# A binder loop by loop: minibinder design against a spore coat protein U domain

## The two sequences

The target was a spore coat protein U domain-containing protein from Dolichospermum, and the sequence used may be one domain of it. The binder was a minibinder of 63 residues. All the structures and binding effects described here were predicted by computation; none was measured.

Target sequence: MMRRLALASALFVAVGSAAPSMAVAGTADSNFQISASVNNNCTISTAALSFGAYNPGTGTSVTGTVTTNCTAYALAVITLSPGYNSDIDNPAENRRLKNVDNANYLSYNLYKDNAKTAIWGSGSSTSTDTGITVIGNGADKSTTVYGEIPAGQNVPSGSYTDTVTATVTY

Starting binder sequence: QEPLKPFNAAKYLGKSKENRLKFLEFLLEVKKRGIEVPPDMDGNDKTIEELEKEIEELKKELQ

Modelled complex:
């Protein structure tokens, strides 16, 4: 029967209970500062934007996406280059797709809005082709690009391409 | 209208009335320009009118 020994052990704990404590264990504390710093940071990615088949009668429109991820509370600006094939005067206002086989061009542009009233550029010309401002929250944010190839262009058949650089400045 | 320059609004997250005023002024300018405010940012649900009223009250308190 182990109850007597177990109770004796517990009574060791309990019996001393009535006596006043003759010593109180002290504590000692020390503080040290912990610090870190966090810088603003952004990432940017894009996917290819394809107009598909050009319709000379109506023009052709498409949307694309620029994805950024900026640190929280970072106000950043996304700019688009004029591309490799722009007309030299007012480059962002005069974007062109180039035929892969020859020196033929198909005029197009990239806009900030669905109504295509504001060209998305860098604001480096005399135009209002500024970037888009975004505010970071530490998550992926998608910004829509509105592309248009205007109607009424008479160009040879073939594949037409351009390359545009998207830049986030933070 | 000129685009806003890159900026770190985190500097205004302190609890002072001066920092709160600067943060609300930043948020007001952002909303007036139609810049999308992240849904998890403080004050994203405030209207321009609410922001203007709150800013005016803070300015009076800081006189």
């Amino acid at each position: 029967m182990m109850r007597r020994l177990a109770l004796a052990s517990a009574l060791f704990v309990a019996v001393g209970s009535a006596a006043p404590s003759m010593a109180v264990a002290g504590t000692a504390d020390s503080n040290f500062q912990i610090s870190a710093s966090v810088n603003n940071n952004c990432t940017i990615s894009t996917a290819a934007l394809s107009f598909g088949a050009y319709n000379p009668g109506t023009g052709t429109s498409v949307t694309g996406t620029v994805t950024t991820n900026c640190t929280a509370y970072a106000l950043a600006v996304i700019t688009l280059s004029p591309g490799y094939n722009s007309d030299i005067d007012n480059p962002a206002e005069n974007r062109r797709l180039k035929n892969v086989d020859n020196a033929n061009y198909l005029s197009y542009n990239l806009y900030k809005d669905n109504a295509k009233t504001a060209i998305w550029g860098s604001g480096s010309s005399t135009s209002t082709d500024t970037g888009i401002t975004v505010i970071g929250n530490g998550a992926d944010k998608s910004t829509t690009v509105y592309g248009e190839i205007p109607a009424g262009q008479n160009v040879p058949s073939g594949s037409y391409t351009d390359t545009v650089t998207a830049t986030v400045t933070y | 209208q000129e685009p806003l320059k890159p900026f770190n609004a985190a500097k205004y997250l302190g609890k002072s009335k001066e920092n709160r005023l600067k943060f609300l002024e930043f948020l007001l300018e952002v909303k007036k320009r139609g810049i999308e405010v992240p849904p998890d940012m403080d004050g994203n649900d405030k209207t321009i009118e609410e922001l203007e009223k709150e800013i005016e009250e803070l300015k009076k308190e800081l006189q």

## The site

The modeled site centered on target strands carrying Y73, L75, V77, T133, I135, K141 and T169, with N40, T130, N137 and Y170 contributing from loops. It was a largely greasy surface with polar groups around it.

The binder met it with three segments. In its opening loop, P3, L4, P6, N8, A9 and L13 lay against the target, while the backbones of F7 and A9 hydrogen-bonded to the backbones of target L75 and Y73. From the first helix, F23, F26 and V30 reached Y73, L75 and I135. In the loop after that helix, I35, P38 and M41 made further contacts, and E36 formed a salt bridge with target K141.

Each candidate below was built on the best design so far, called the baseline.

## The loop after the first helix

The first candidate carried I35V. My guess was that I35V strengthened binding, a plain gain by prediction, and it became the new baseline. Binder I35 had packed against target T133 and I135, and V35 kept both contacts. Elsewhere, binder L4 picked up a contact with T133. Valine is slightly smaller than isoleucine but just as greasy, so it may simply have fit this spot more comfortably.

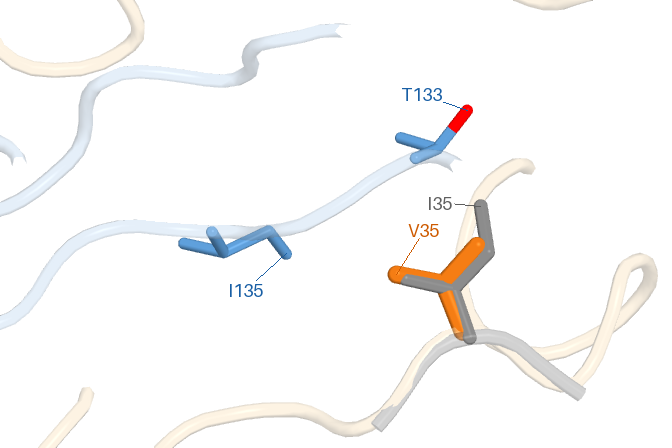
I35V, with the old side chain in gray, the new one in orange, and target residues T133 and I135 in blue. These views use one predicted model apiece and draw its polar contacts as dashes; the text goes by what most predictions agree on, which may be fewer bonds.

## The helix face above L75

The next candidate carried F26E, in the first helix. What was modeled in this case was a single mutation, and it appeared to impair binding to the target severely; the baseline stayed as it was. F26 had rested on target L75. The model gave no trustworthy placement for E26, so its new contacts are unknown. The likely reason is that a charged side chain is a poor partner for a greasy leucine.

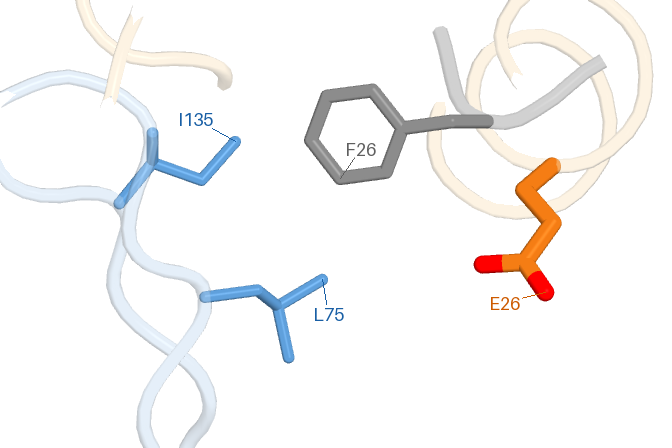
F26E laid onto the earlier design's pose, with target residues L75 and I135.

## The opening loop

The next candidate combined K5Q + P6A, neighbors in the opening loop. The predicted grip of the K5Q + P6A variant on the target loosened greatly, and neither mutation was kept. K5 had only grazed target L75, whereas P6 had packed against T169 and Y170. The replacements could not be placed reliably. Alanine lacks proline's ring, which may have cost contact with T169 and Y170, but the two mutations were not separated.

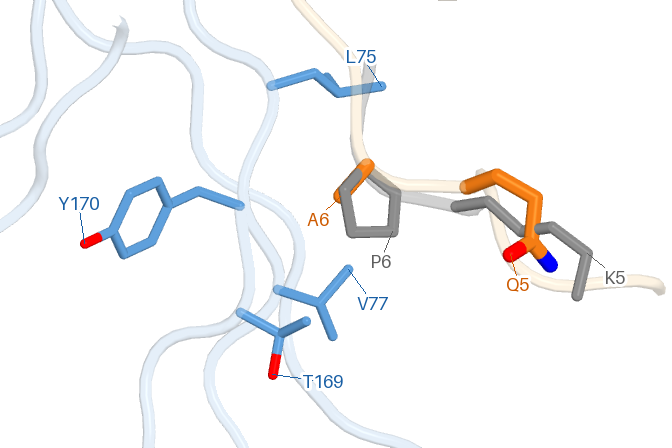
K5Q + P6A, with target residues L75, V77, T169 and Y170.

L4I + A9T came next, in the same loop. Together they probably impaired binding, by a large predicted margin, and the baseline was retained. L4 had covered target L75 and T133; A9 had packed on Y73 and shared a backbone-to-backbone hydrogen bond with it. Where I4 and T9 would sit remained uncertain. Threonine is bulkier than alanine and may have crowded Y73, though L4I could equally have done the damage.

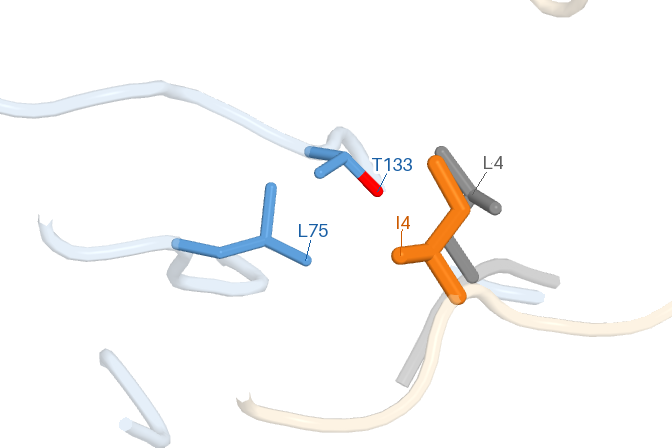
L4I, with target residues L75 and T133.

The candidate after that carried P3S + N8H + F23I, two mutations in the opening loop and one in the first helix. The trio rendered the binder less potent at binding the target, according to the prediction, and was dropped. In the baseline, P3 touched target T130, N8 touched N40, and F23 lay on Y73. None of the three new side chains had a dependable position. Isoleucine is greasy but not aromatic, so losing F23's ring beside the ring of Y73 is one possible cause among three.

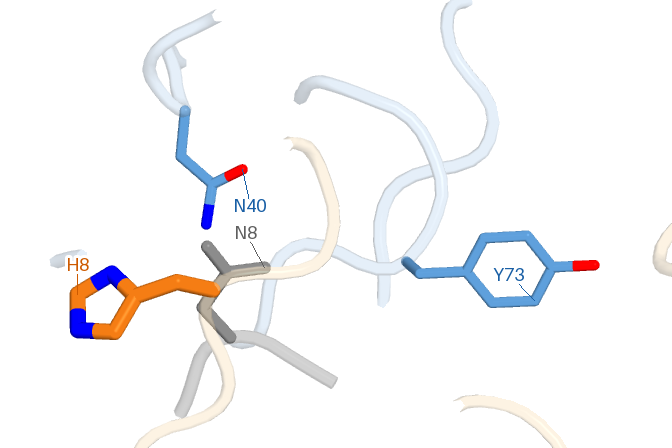
N8H, with target residues N40 and Y73.

F7M + V35Y then paired the opening loop with the loop after the first helix. My guess was that F7M + V35Y weakened binding, a plain loss by prediction, so the baseline did not change. M7 kept the backbone hydrogen bond to the backbone of target L75. Y35 still packed on T133 but lost I135. Farther away, binder L4 lost T133 and A9 lost its packing on Y73, while N8 gained a contact with A74. Tyrosine is much larger than valine, and its bulk may have pushed neighboring residues out of place.

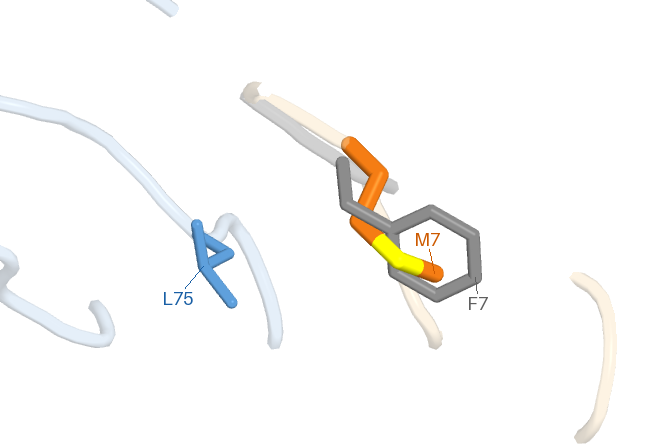
F7M, with target residue L75.

## The loop around position 41

The next candidate carried M41L + L58I, the first in the loop before the second helix and the other within that helix. What was modeled in this case was the pair together, and it appeared to enhance binding to the target, a plain improvement that made it the new baseline. M41 had packed on target Y73; L41 kept that contact and added N137. Nearby, binder D40 gained packing and a hydrogen bond with N137, and the backbone of D42 formed a hydrogen bond with Y73. Position 58 had no steady target contact before or after. Leucine stays greasy but is less flexible than methionine, which may have helped this loop settle, although L58I was never tested apart.

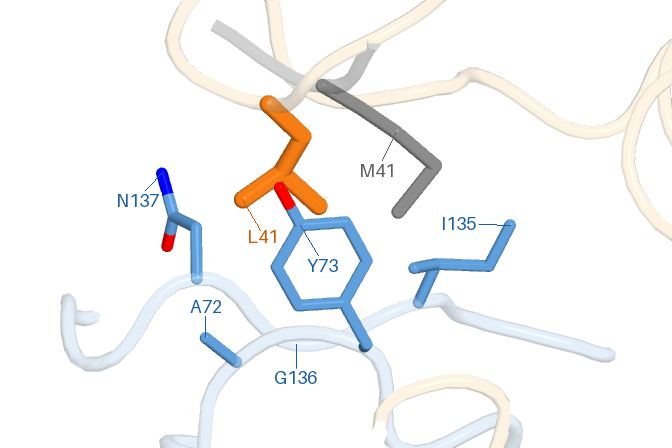
M41L, with target residues A72, Y73, I135, G136 and N137.

P3F + L13Q + L41V followed, two mutations in the opening loop and one at the position just discussed. The predicted grip of the P3F + L13Q + L41V variant on the target loosened greatly, and the baseline carried on without them. P3 had touched target T130, L13 had covered Y73, and L41 had packed on Y73 and N137. No new side chain was placed with confidence. Glutamine is polar where L13 had offered Y73 a greasy surface, a plausible contributor, but the blame cannot be divided.

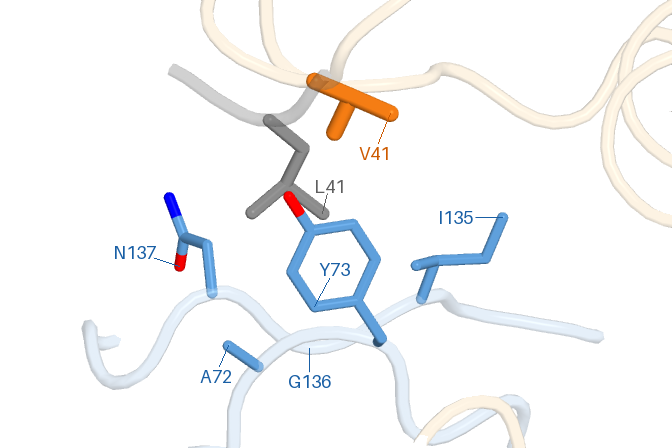
L41V laid onto the earlier design's pose, with target residues A72, Y73, I135, G136 and N137.

The next candidate carried P6I + D40S, one mutation in each of the two loops. The pair probably impaired binding, with a large predicted loss, and was not carried forward. P6 had packed on target V77, T169 and Y170, and D40 had held N137 by packing and a hydrogen bond. The new contacts could not be resolved. Isoleucine is greasy and larger than alanine, yet like alanine it lacks proline's ring, so that ring may be what suits the pocket around Y170. The swap at D40 leaves this open.

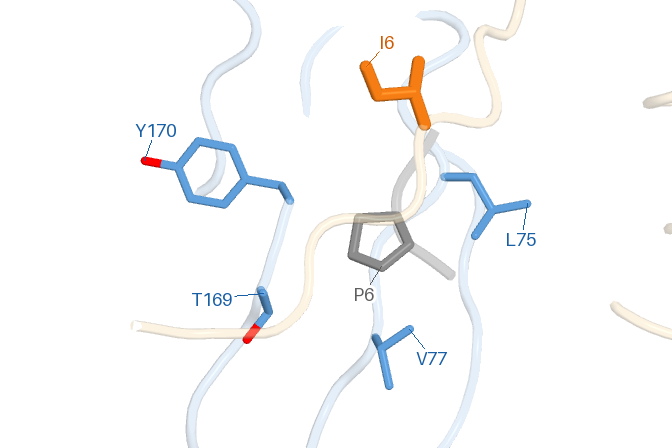
P6I laid onto the earlier design's pose, with target residues L75, V77, T169 and Y170.

D42E + N44A came next, both in the loop before the second helix. They rendered the binder more potent at binding the target, a plain predicted gain, and the pair joined the baseline. The backbone of residue 42 hydrogen-bonded to target Y73 before and after. E42 also packed on Y73, which D42 had not done. Position 44 had no steady target contact in either version. Glutamate keeps aspartate's charge on a longer side chain, which could explain the added contact; any contribution from N44A is unknown.

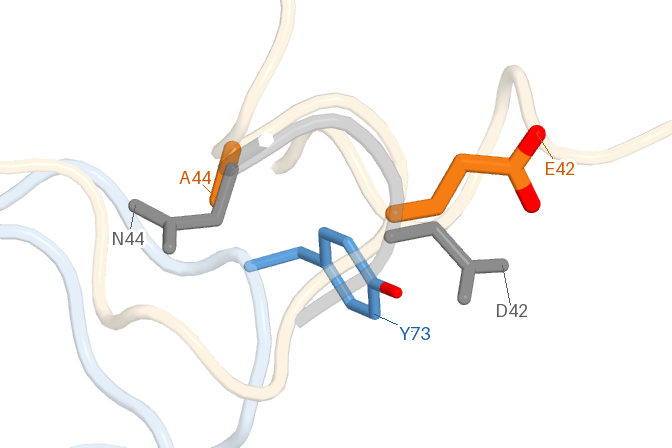
D42E + N44A, with target residue Y73.

## Positions 9, 45 and 5

The next candidate carried A9G + D45N. My guess was that A9G + D45N weakened binding, a plain loss by prediction, and the baseline stood. G9 preserved the backbone-to-backbone hydrogen bond with target Y73 but lost the packing that A9 had supplied. Position 45 lacked a steady target contact throughout. Glycine has no side chain to rest on Y73, the likeliest reason the contacts offer.

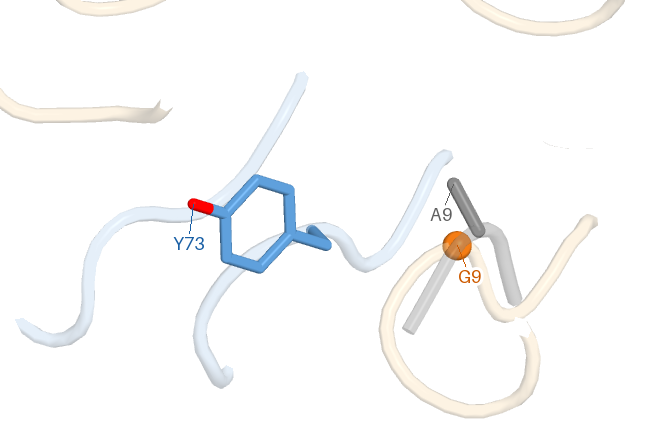
A9G, with target residue Y73.

K5M was then tried alone. What was modeled in this case was K5M, and it appeared to impair binding to the target, plainly though not drastically, so K5 stayed. Both side chains made only marginal contact with target L75, and binder N8 even gained a hydrogen bond to N40. The contacts therefore do not explain the loss. Methionine lacks lysine's positive charge, and that may matter here.

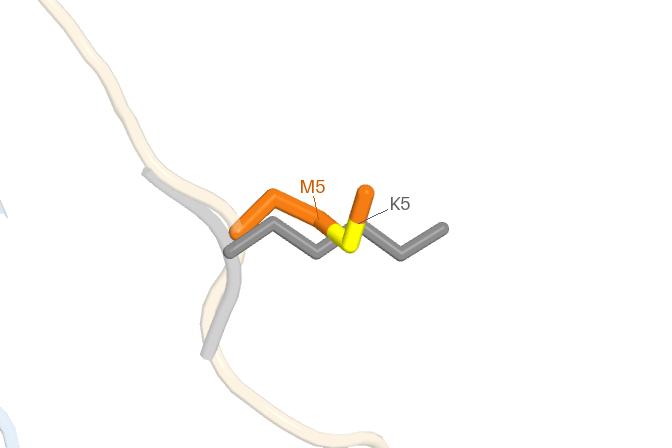
K5M, with no target residue close enough to be drawn.

## The first helix and its far end

The next candidate carried N19D + E29D + V37I, two mutations in the first helix and one in the loop beyond it. The predicted grip of this variant on the target loosened greatly, and the baseline was unchanged. Positions 19 and 29 had no steady target contact before or after. V37 had brushed target I135, and I37 lost even that. Farther off, A9 lost its backbone hydrogen bond with Y73, F26 its packing on I135, and E42 its packing on Y73. Isoleucine's extra bulk at 37 may have disturbed the surrounding fit.

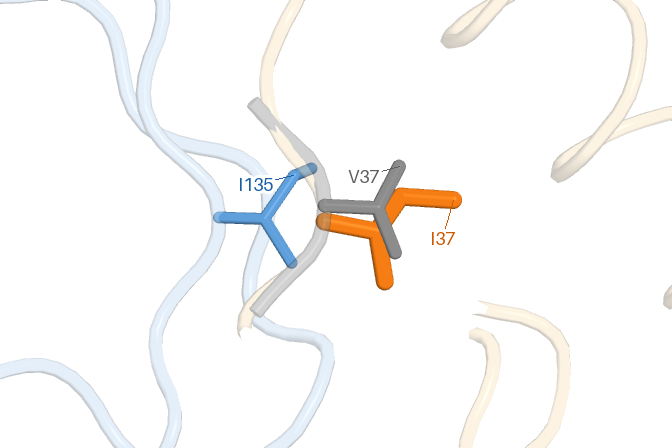
V37I, with target residue I135.

N19D + E29D + R33H shared two of those mutations but left V37 alone, placing the third at the end of the first helix. The trio probably improved binding, a plain predicted gain, and became the new baseline. None of the three positions steadily touched the target in either version. Binder P6 gained packing on target V77, while A10 lost its contact with Y73. These small changes do not clearly explain the gain. Comparing the two candidates does suggest that V37I caused the earlier loss, unless R33H offset a cost from the shared pair.

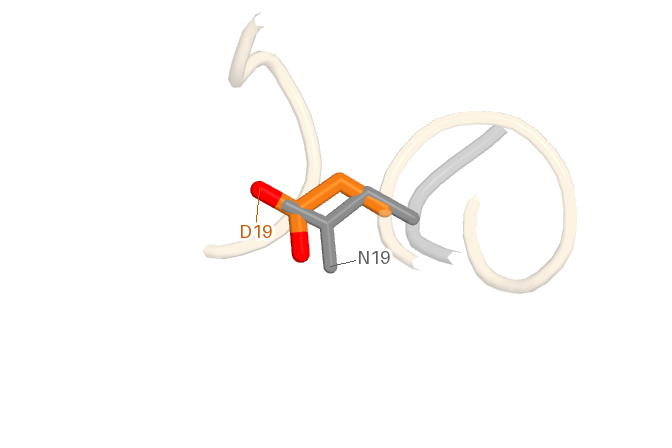
N19D, with no target residue close enough to be drawn.

## Both loops together

The next candidate carried L4F + A9P + L41I, spanning both loops. These mutations rendered the binder far less potent at binding the target, by prediction, and were left out. L4 had packed on target L75 and T133, A9 had packed on and hydrogen-bonded with Y73, and L41 had packed on Y73 and N137. The model could not settle on positions for the replacements. Proline restricts the backbone and may have upset the pairing at Y73, but any of the three could be responsible.

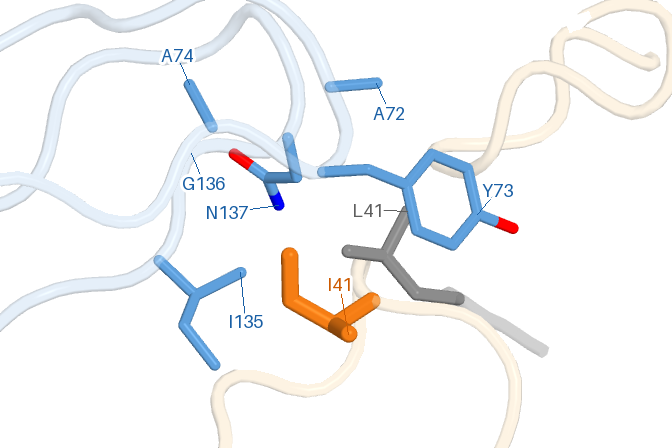
L41I laid onto the earlier design's pose, with target residues A72, Y73, A74, I135, G136 and N137.

K5R was the next candidate, a single mutation in the opening loop. My guess was that K5R left binding essentially unchanged, again by prediction, and the baseline kept its lysine. R5 still grazed target L75 and added a marginal touch on T130. Arginine retains the positive charge that methionine had removed, which fits the different results at this position.

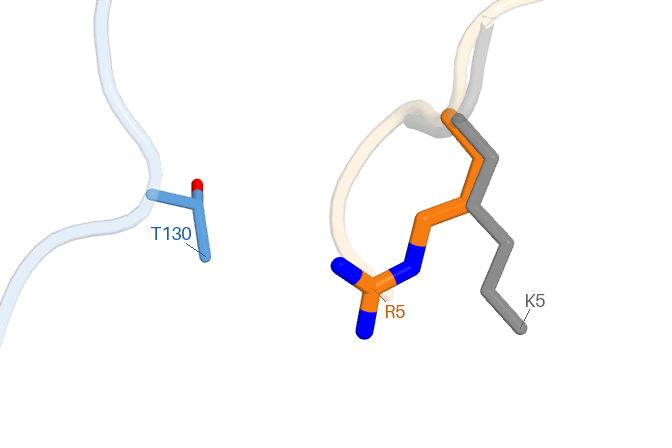
K5R, with target residue T130.

## The finished design

The overall best was the baseline left standing after K5R. It carried I35V + M41L + L58I + D42E + N44A + N19D + E29D + R33H, and its predicted binding was far better than that of the starting design.

Final binder sequence: QEPLKPFNAAKYLGKSKEDRLKFLEFLLDVKKHGVEVPPDLEGADKTIEELEKEIEEIKKELQ

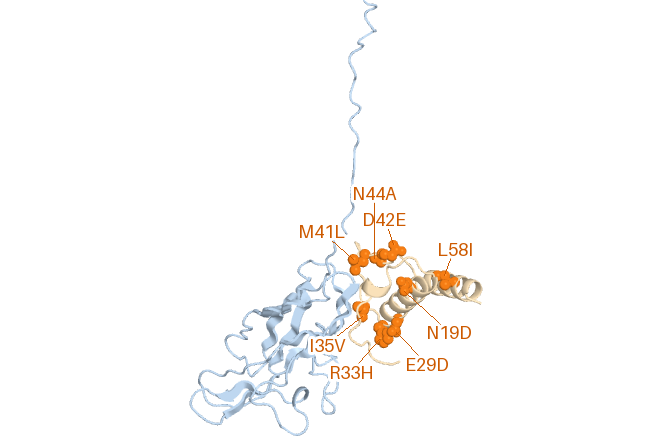
The whole final complex, with the target in pale blue, the binder in pale orange, and side chains that differ from the start as orange spheres.

## What this target wants from a binder

The predictions favor a greasy face over target Y73, L75, T133 and I135. The clearest lesson is at position 26, where a greasy aromatic side chain is wanted and a negative charge is to be avoided. Position 35 favors compact valine; tyrosine did worse there, though alongside F7M. Leucine at 41 was the best option tried, but its gain came with L58I, and the losses with valine and isoleucine came in mixed candidates.

In the opening loop, the predictions favor keeping P3, L4, P6 and A9. Every candidate that changed them lost ground, always in combination with other mutations. At position 9, a small side chain that packs on Y73 while the backbone hydrogen-bonds to it looks best. Position 5 favors a positive charge: lysine and arginine were about equal, and methionine was worse.

Around N137 and Y73, D40 and E42 are worth keeping, and so is the salt bridge from E36 to target K141, which was never tested by mutation. V37 is best left alone. Finally, changes away from the interface, such as N19D + E29D + R33H, can accompany a predicted gain that the contacts do not explain, and they deserve testing one at a time.